The target is enoyl-CoA delta isomerase 3 from Arabidopsis thaliana.

Target sequence: MCTLEKRGDLFLLTLTGEDEHRFHPDTIASVLSLLEQAKSQSTKGSVLITTGHGKFFSNGFDLAWAQSAGHGAIKRMHQMVKSFKPVLAALLDLPMPTIAALNGHAAASGLMFALSHDYVFMRKDRGVLYMSEVDIGLPVPDYFSALVVAKVGSGIARRELLLSGKKLKGEEAVALGIVDSAAHDSAEGVVEATVSLGESLAAKKWNGEVYATIRKSLYPELCRMVDLTANNLATHNL

Starting binder sequence: SLEEEVEEVGMSPDEQFRLYLKYYVYKERVGDIREALRRALRTMGFSPEDIERYAAIFVRVVERNL

Folding the sequences together gives this model.
Amino acid sequence: MCTLEKRGDLFLLTLTGEDEHRFHPDTIASVLSLLEQAKSQSTKGSVLITTGHGKFFSNGFDLAWAQSAGHGAIKRMHQMVKSFKPVLAALLDLPMPTIAALNGHAAASGLMFALSHDYVFMRKDRGVLYMSEVDIGLPVPDYFSALVVAKVGSGIARRELLLSGKKLKGEEAVALGIVDSAAHDSAEGVVEATVSLGESLAAKKWNGEVYATIRKSLYPELCRMVDLTANNLATHNL
Amino acid sequence: SLEEEVEEVGMSPDEQFRLYLKYYVYKERVGDIREALRRALRTMGFSPEDIERYAAIFVRVVERNL
């Protein structure tokens, strides 16, 4: 469950419905559809802001749904991992700056969704980032690792995120260079801060296709891992 | 039957689910179903003999559920 609202030049994508905002295939399809809608309606100065509600930004894939299928869990897991990859590709290809406002916890594919934005703001008072895979003996999909390598610059920060099981609070995440800000003590404050940043970026009136082309050039391995094509090279002569 | 062979392995539903999650991630890396299952089973603490036996059984489960 998610909604898209346009406020002037800003698109506000909100994860809604159940508390954990789990990525069931229907939710994944809805997010992708709303990202395609934002792309189709974009103009110079468009900006995307993504947030959730309640305790979680997102707690990752709907593993209970997969498990309920018994031996069919393999197919359901494949469906979620396969369908989620285009969401990351869509964010990388979006012709506008993207900002994630983390109202609460972000874990696993929920953290991957957050990190695929250009900017990530967290609350100071609540919410952690975490990847528990090392604690439960579960390796991560290769495109998750590629995203962390692309977006998290220090080996120490990568170790703290993927190889420790540590739950990182906002101030720790800022200090490690994982997120941009953790300066507010409410979800409303974080959203207001991302709106303020969004308005500042919108005022630049950047060519969105050029913005997306530059973004993709920063992360060539990540783009390859999420099957993002070179078709965008047609715009490099602008 | 394959269902009888799976039951004889004695994995709980939670253990089977963990096997399938691990299998899926390893399969992405190695491309081979049997090798991915062997690697997943190894992380669950099974003996080398049991790993080979269970991998042979679960290859067929995976192939039926693709």
């Amino acid at each position: 469950m998610c909604t898209l609202e346009k406020r002037g030049d800003l698109f506000l994508l909100t994860l809604t419905g159940e508390d954990e905002h789990r990525f069931h295939p229907d939710t994944i399809a809805s997010v992708l559809s709303l990202l395609e809608q934002a792309k189709s309606q974009s103009t110079k100065g468009s900006v995307l802001i993504t947030t959730g509600h309640g305790k979680f930004f997102s707690n990752g894939f709907d593993l209970a749904w997969a498990q309920s299928a018994g031996h069919g869990a393999i197919k359901r897991m494949h469906q979620m991992v396969k369908s989620f990859k285009p969401v990351l590709a869509a964010l990388l290809d979006l012709p506008m700056p993207t900002i994630a406002a983390l109202n609460g916890h972000a874990a696993a594919s929920g953290l991957m969704f957050a990190l695929s934005h250009d900017y990530v703001f967290m609350r100071k008072d609540r919410g952690v980032l975490y990847m528990s895979e090392v604690d439960i003996g579960l390796p991560v999909p290769d495109y998750f690792s590629a995203l962390v390598v692309a977006k998290v610059g220090s080996g120490i920060a990568r170790r703290e995120l993927l190889l420790s099981g540590k739950k990182l609070k906002g101030e720790e995440a800022v200090a490690l260079g994982i997120v941009d800000s953790a300066a507010h003590d409410s979800a409303e404050g974080v959203v207001e801060a991302t709106v303020s940043l969004g308005e500042s970026l919108a005022a630049k009136k950047w060519n969105g296709e050029v913005y997306a082309t530059i973004r993709k050039s920063l992360y060539p391995e990540l783009c390859r891992m999420v099957d993002l094509t070179a078709n965008n090279l047609a715009t490099h002569n602008l | 039957s394959l269902e009888e062979e799976v039951e004889e392995v004695g994995m709980s539903p939670d253990e089977q689910f963990r096997l399938y999650l691990k299998y899926y991630v390893y399969k992405e890396r190695v491309g081979d179903i049997r090798e991915a299952l062997r690697r997943a089973l190894r992380t669950m603490g099974f003996s080398p003999e049991d790993i080979e036996r269970y991998a042979a059984i679960f290859v067929r489960v995976v192939e039926r559920n693709l």

All structures and binding outcomes described here are computed, not measured.

What does Leu21Ser/Tyr24Ile, in the binder's second helix, do to the starting design?

Result: Computed binding stays about level. Leu21 rests against the target's Met77, which the small serine only grazes. Ile24 gives up the tyrosine's hydrogen bond to target His78 and its contact with Val81, lying against Ile74 and His78 instead. New contacts from binder Phe17 to target Met77 and from binder Arg18 to the target's Ile136 backbone may compensate. The starting design is kept.

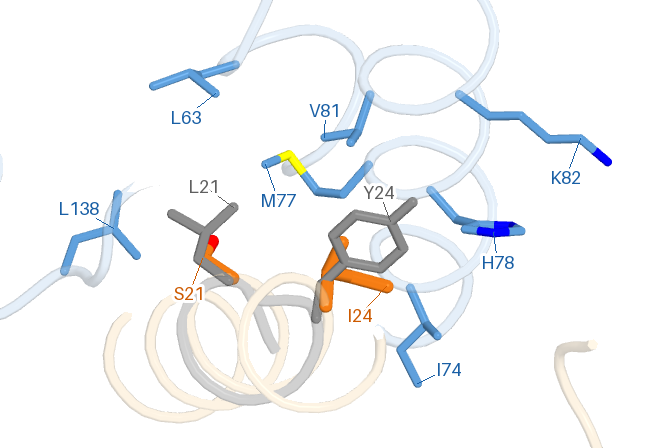
Leu21Ser/Tyr24Ile, with old side chains in gray, new ones in orange, and target residues including Ile74, Met77 and His78 in blue. Here and below, any dashes link polar atoms that lie close in one sampled model; only those that persist from model to model count as bonds in the text.

How does the starting design respond to Glu28Leu/Arg29His/Thr43Val?

Result: It is predicted to bind more tightly. In the second helix, Leu28 settles against target Pro141, which glutamate hardly reaches. His29 keeps the hydrogen bond to the target's Val140 backbone, trades the salt bridge with Asp142 for a hydrogen bond, and adds contact with Pro139. In the third helix, Val43 meets target Gly137, while binder Lys22 loses its bond to that glycine's backbone. Nonpolar surfaces plausibly suit this proline-containing loop, though no single substitution can be credited. All three are carried forward.

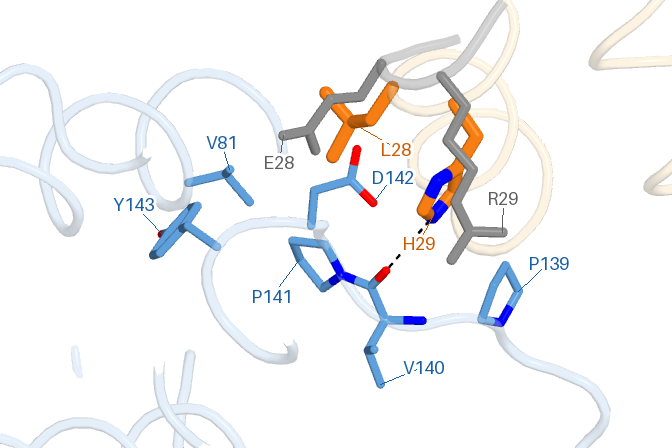
Glu28Leu/Arg29His beside target Pro139, Val140, Pro141 and Asp142.

What happens with Leu21Glu/Tyr24Trp/Val61His?

Result: Predicted affinity decreases sharply from the best design so far, and the binder cannot be placed reliably. Beforehand, Leu21 touches target Met77 and Leu138, Tyr24 hydrogen-bonds to target His78, and Val61, in the fourth helix, lies against target His71. A charge between nonpolar side chains, or a bulkier ring without the hydroxyl, could be responsible. None is kept.

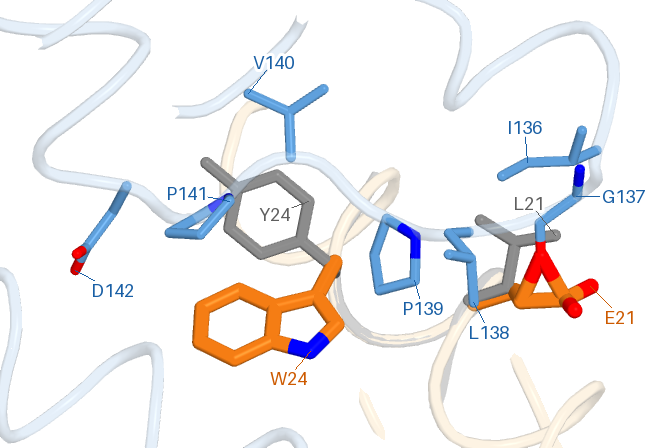
Leu21Glu/Tyr24Trp, with the two binders superimposed, near target residues Ile136 through Asp142.

How does Lys22Arg/Val25Phe, in the middle of the second helix, fare?

Result: The modelled interface improves greatly. Val25 touches only the target's Leu138, Pro139 and Val140, whereas phenylalanine spans from Leu138, Pro139 and Pro141 in that loop to Met77 and Val81 in the neighbouring helix. Arg22 keeps lysine's hydrogen bond to the target's Ile136 backbone and leans on Leu138 instead of Gly137. Binder Val62 loses contact with target Ile74. A ring bridging two nonpolar patches is a likely explanation, although the substitutions arrive together. Both are carried forward.

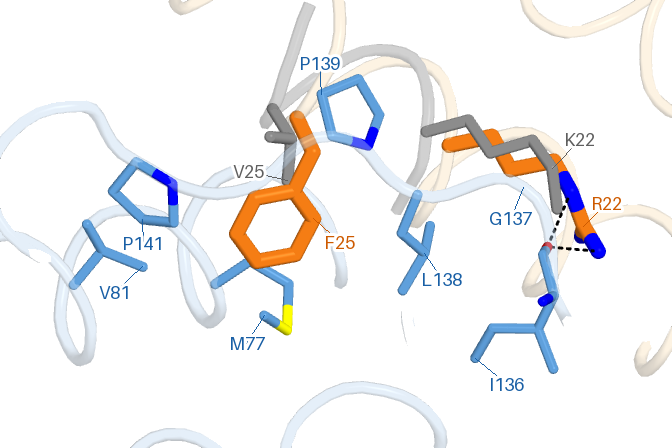
Lys22Arg/Val25Phe with target Met77, Val81, Ile136, Leu138 and Pro141.

What follows from Tyr24Asn/Phe25Val?

Result: Computed binding goes down steeply, leaving no dependable model of the complex. The two rings together cover target Met77, His78, Val81 and part of the loop around Pro139, and shorter side chains probably cannot fill that space. Earlier designs hold a defined position with Val25, which casts suspicion on Asn24 or on losing both rings at once. The pair is discarded.

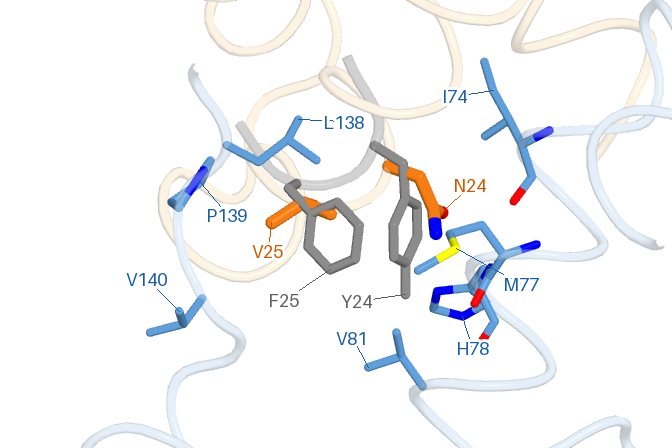
Tyr24Asn/Phe25Val with target Met77, His78, Val81 and Pro139.

Does Gln16Lys/Asn65Tyr, in the second and fourth helices, change the prediction?

Result: Predicted affinity is essentially unchanged. Lys16, like glutamine, only brushes the target's His71, and Tyr65 rests on that histidine as asparagine does. Binder Tyr20 gains contact with target Gly70, and binder Tyr24 with target Ile74, to no evident benefit. The best design so far stands.

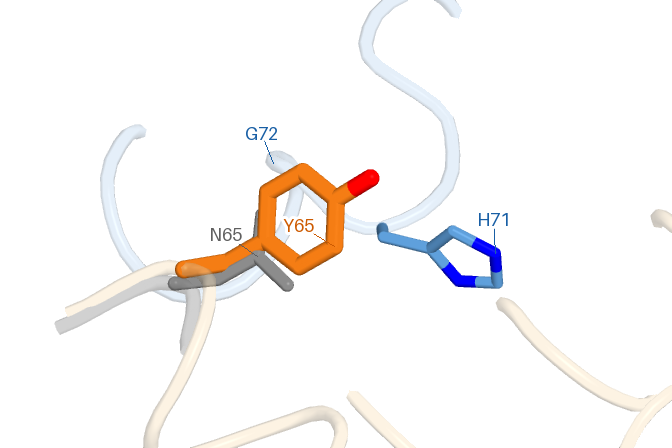
Asn65Tyr beside target His71 and Gly72.

What is the effect of Leu28Gln/Leu66Gln?

Result: The variant is predicted to bind far more weakly. Gln28 lets go of target Pro141, and binder Arg22 no longer leans on target Leu138. Leu66, at the binder's end, only skims target Lys75, and its replacement makes no lasting contact. Losing the nonpolar cover on the proline therefore seems the likelier cause. Both leucines stay.

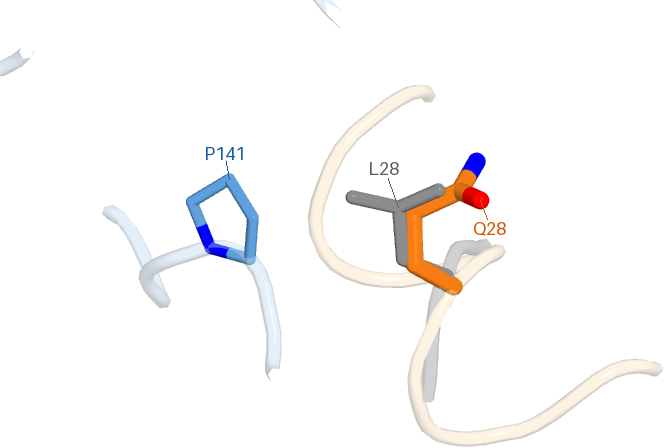
Leu28Gln beside target Pro141.

How does Arg22Lys/Phe25Ile compare with the best design so far?

Result: It underperforms in silico. Ile25 still lies along the target loop from Leu138 to Pro141, but does not reach Met77 or Val81. Lys22 retains the bond to the target's Ile136 backbone but not the contact with Leu138. Gains elsewhere, including a hydrogen bond from binder His29 to target Asp142, do not make up the difference. This suggests that position 25 needs reach as well as nonpolar character. Neither substitution is adopted.

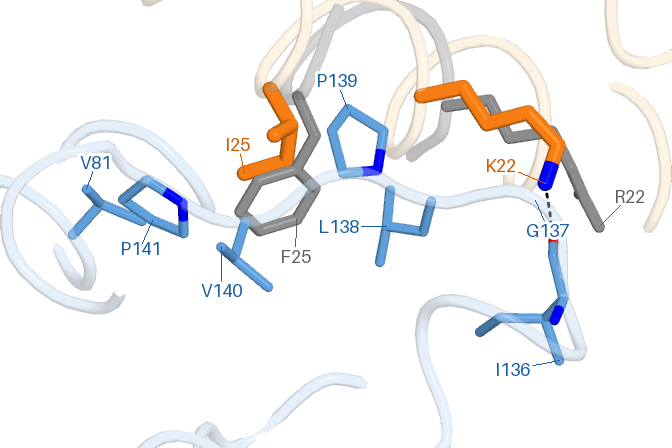
Arg22Lys/Phe25Ile with target Val81 and residues Ile136 through Pro141.

What comes of Leu28Gln/His29Arg?

Result: The modelled interface deteriorates badly. Arg29 keeps the hydrogen bond to the target's Val140 backbone and restores the salt bridge with Asp142. However, Gln28 again fails to hold target Pro141, and binder Arg22 again slips off target Leu138. Two large losses sharing Leu28Gln point to the leucine as important, and the salt bridge apparently cannot replace it. The pair is dropped.

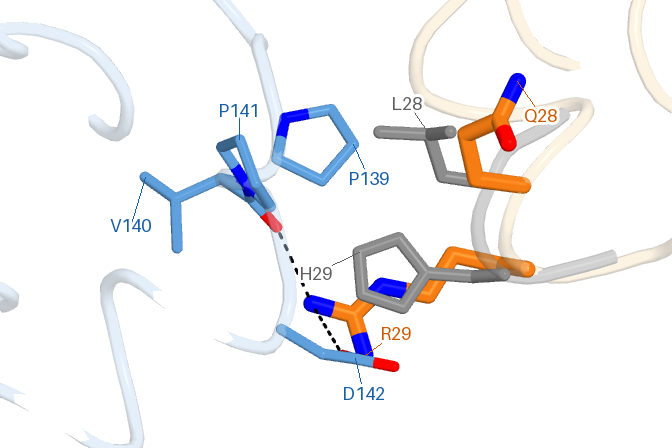
Leu28Gln/His29Arg with target Pro139, Val140, Pro141 and Asp142.

What does Phe17Leu/Tyr20Val do, earlier in the second helix?

Result: Predicted affinity decreases greatly, and no trustworthy bound arrangement emerges. In the best design so far, Phe17 nestles among target Leu63, Ala66, Gln67 and Ala73, while Tyr20 hydrogen-bonds to target His71 and touches Ala73 and Ile74. Smaller side chains presumably leave this surface poorly covered, and valine cannot supply the hydrogen bond. Their separate effects are unknown, and both rings are retained.

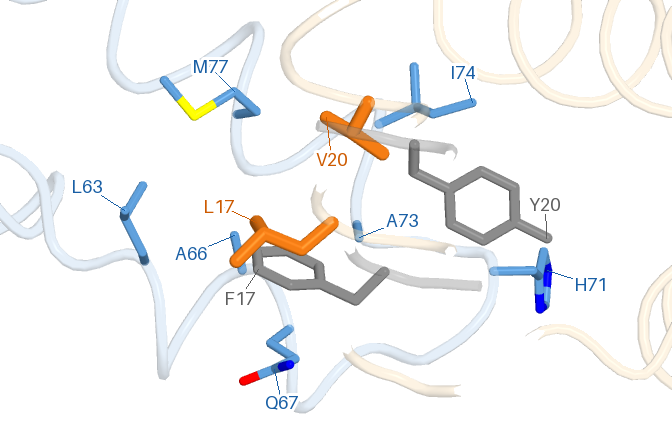
Phe17Leu/Tyr20Val with target Leu63, Ala66, Gln67, His71 and Ile74.

Where does His29Lys/Asn65Tyr leave the design?

Result: Computed binding holds roughly steady. Lys29 preserves histidine's contact with target Pro139 and its bond to the Val140 backbone, adding a salt bridge with Asp142. Binder Tyr65 again sits against target His71. The backbone bond, which arginine, histidine and lysine all make, may matter more than the charge pairing. Neither substitution is carried forward.

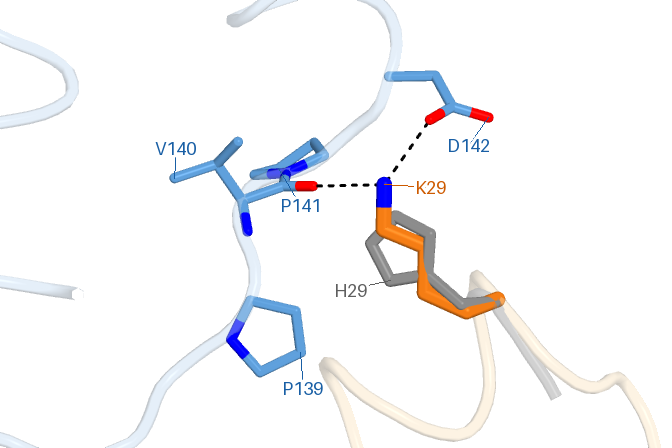
His29Lys beside target Pro139, Val140 and Asp142.

How does the binder fare with Gln16Arg/Arg22Ile?

Result: It slightly outperforms the best design so far in silico. The longer Arg16 lies against target His71, which glutamine scarcely meets. Ile22 gives up the hydrogen bond to the target's Ile136 backbone but stays against Leu138, a natural partner for a nonpolar side chain. That bond thus appears dispensable, though either substitution could account for the small gain. Both are carried forward.

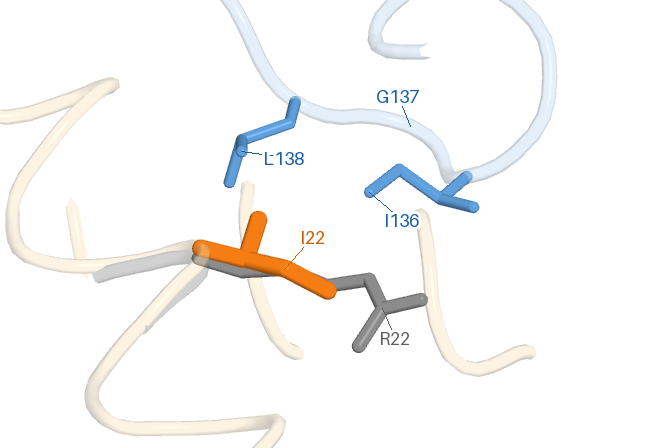
Arg22Ile beside target Ile136, Gly137 and Leu138.

What happens with Glu3Asp/Asn65Tyr?

Result: The modelled interface is about as good as before. Position 3, in the binder's first helix, has no persistent contact with the target as either acid. Tyr65 once more takes over asparagine's contact with target His71, so the larger ring seems to add little. The best design so far is unchanged.

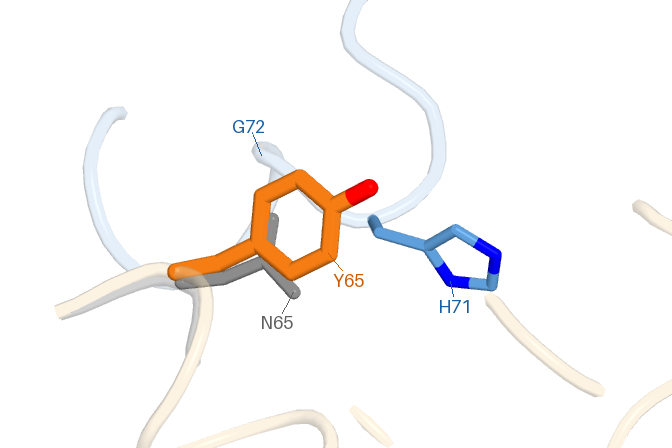
Asn65Tyr with target His71 and Gly72.

What is the effect of Tyr26Val/Leu28Trp?

Result: Computed binding goes down by a wide margin, and the binder's placement becomes uncertain. Before the change, Tyr26 rests on target Pro139 and Leu28 on target Pro141. Valine may be too short for the first proline, or tryptophan too bulky beside the second, but the trial cannot separate these possibilities. Both are set aside.

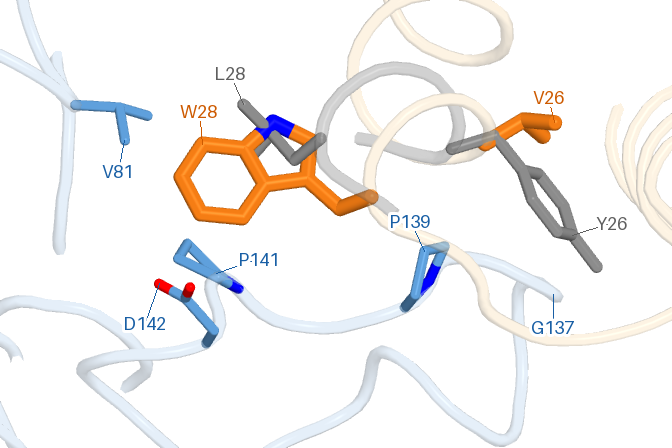
Tyr26Val/Leu28Trp with target Gly137, Pro139 and Pro141.

How does Ile22Arg/Ile57Gln/Asn65Tyr compare with the best design so far?

Result: It is predicted to bind more weakly. Arg22 regains the bond to the target's Ile136 backbone but lacks isoleucine's contact with Leu138. Tyr65 touches target His71 and Gly72, and binder Glu3 and Val6 meet that histidine as binder Arg16 leaves it. Position 57, in the fourth helix, has no stable target contact either way, so glutamine there might disturb the binder's own packing. The contacts do not single out a cause, and none of the three is kept.

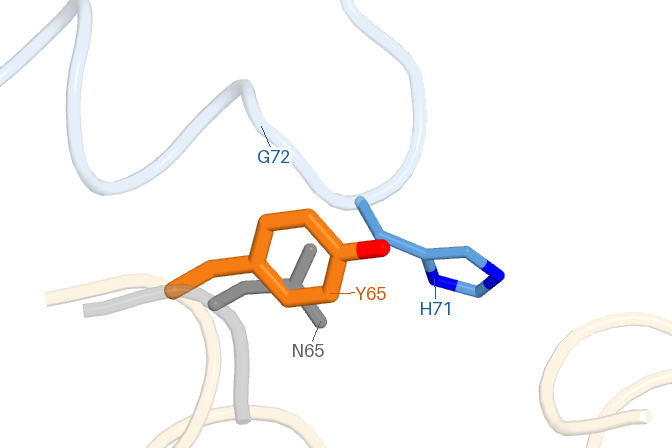
Asn65Tyr next to target His71 and Gly72.

What does Arg18Phe/Tyr24Met do?

Result: The variant underperforms severely in silico, with no reliable position on the target. Arg18 makes only glancing contact with target Ile136, whereas Tyr24 covers target Met77, His78 and Val81 and hydrogen-bonds to the histidine. Methionine has neither ring nor hydroxyl, which may matter. Yet Ile24 is tolerated in the first trial, in a different background, so Phe18 may also be responsible. Neither is adopted.

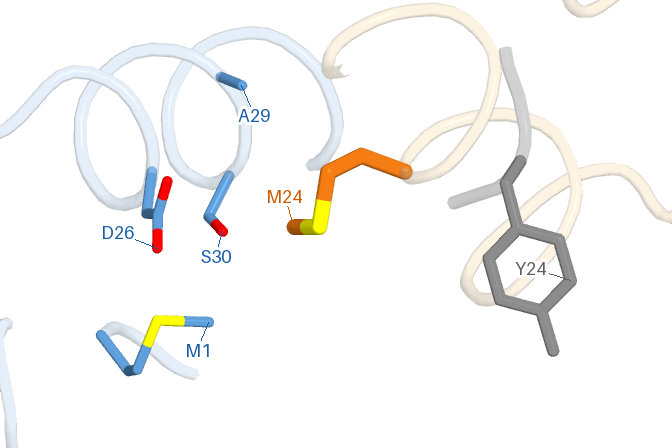
Tyr24Met, with the two binders superimposed, near target Met1, Asp26, Ala29 and Ser30.

Which design comes out best overall?

It carries Gln16Arg/Lys22Ile/Val25Phe/Glu28Leu/Arg29His/Thr43Val, has a confidently modelled interface, and is predicted to bind far more tightly than the starting design.

Final binder sequence: SLEEEVEEVGMSPDERFRLYLIYYFYKLHVGDIREALRRALRVMGFSPEDIERYAAIFVRVVERNL

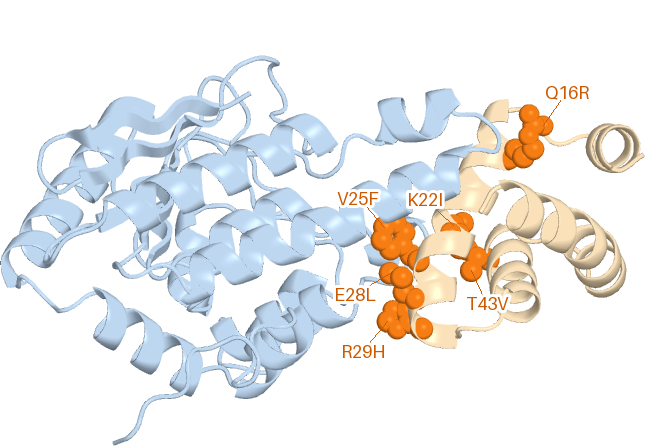
The whole final complex, with the target in pale blue, the binder in pale orange, and side chains that differ from the start as orange spheres.

What does this target want from a binder?

The predictions favor one helix that lays aromatic and other nonpolar side chains across both the target's Leu63 to Val81 region and its Ile136 to Pro141 loop. Binder Phe17, Tyr20 and Tyr24 cover the first region, with the tyrosines hydrogen-bonding to target His71 and His78. Binder Phe25 bridges the two regions, assisted by Leu21, while binder Tyr26 and Leu28 cover the loop's prolines.

Around this core, they favor a side chain at binder position 22 that rests on target Leu138, and a hydrogen-bond donor at 29 for the target's Val140 backbone. A salt bridge to target Asp142 and a tyrosine at binder position 65 bring no clear predicted gain. Bearing in mind that the substitutions are tried in groups, the predictions argue against shrinking the aromatic pairs at 17 and 20 or at 24 and 25, placing a charge at 21, and replacing Leu28 with something polar or much bulkier.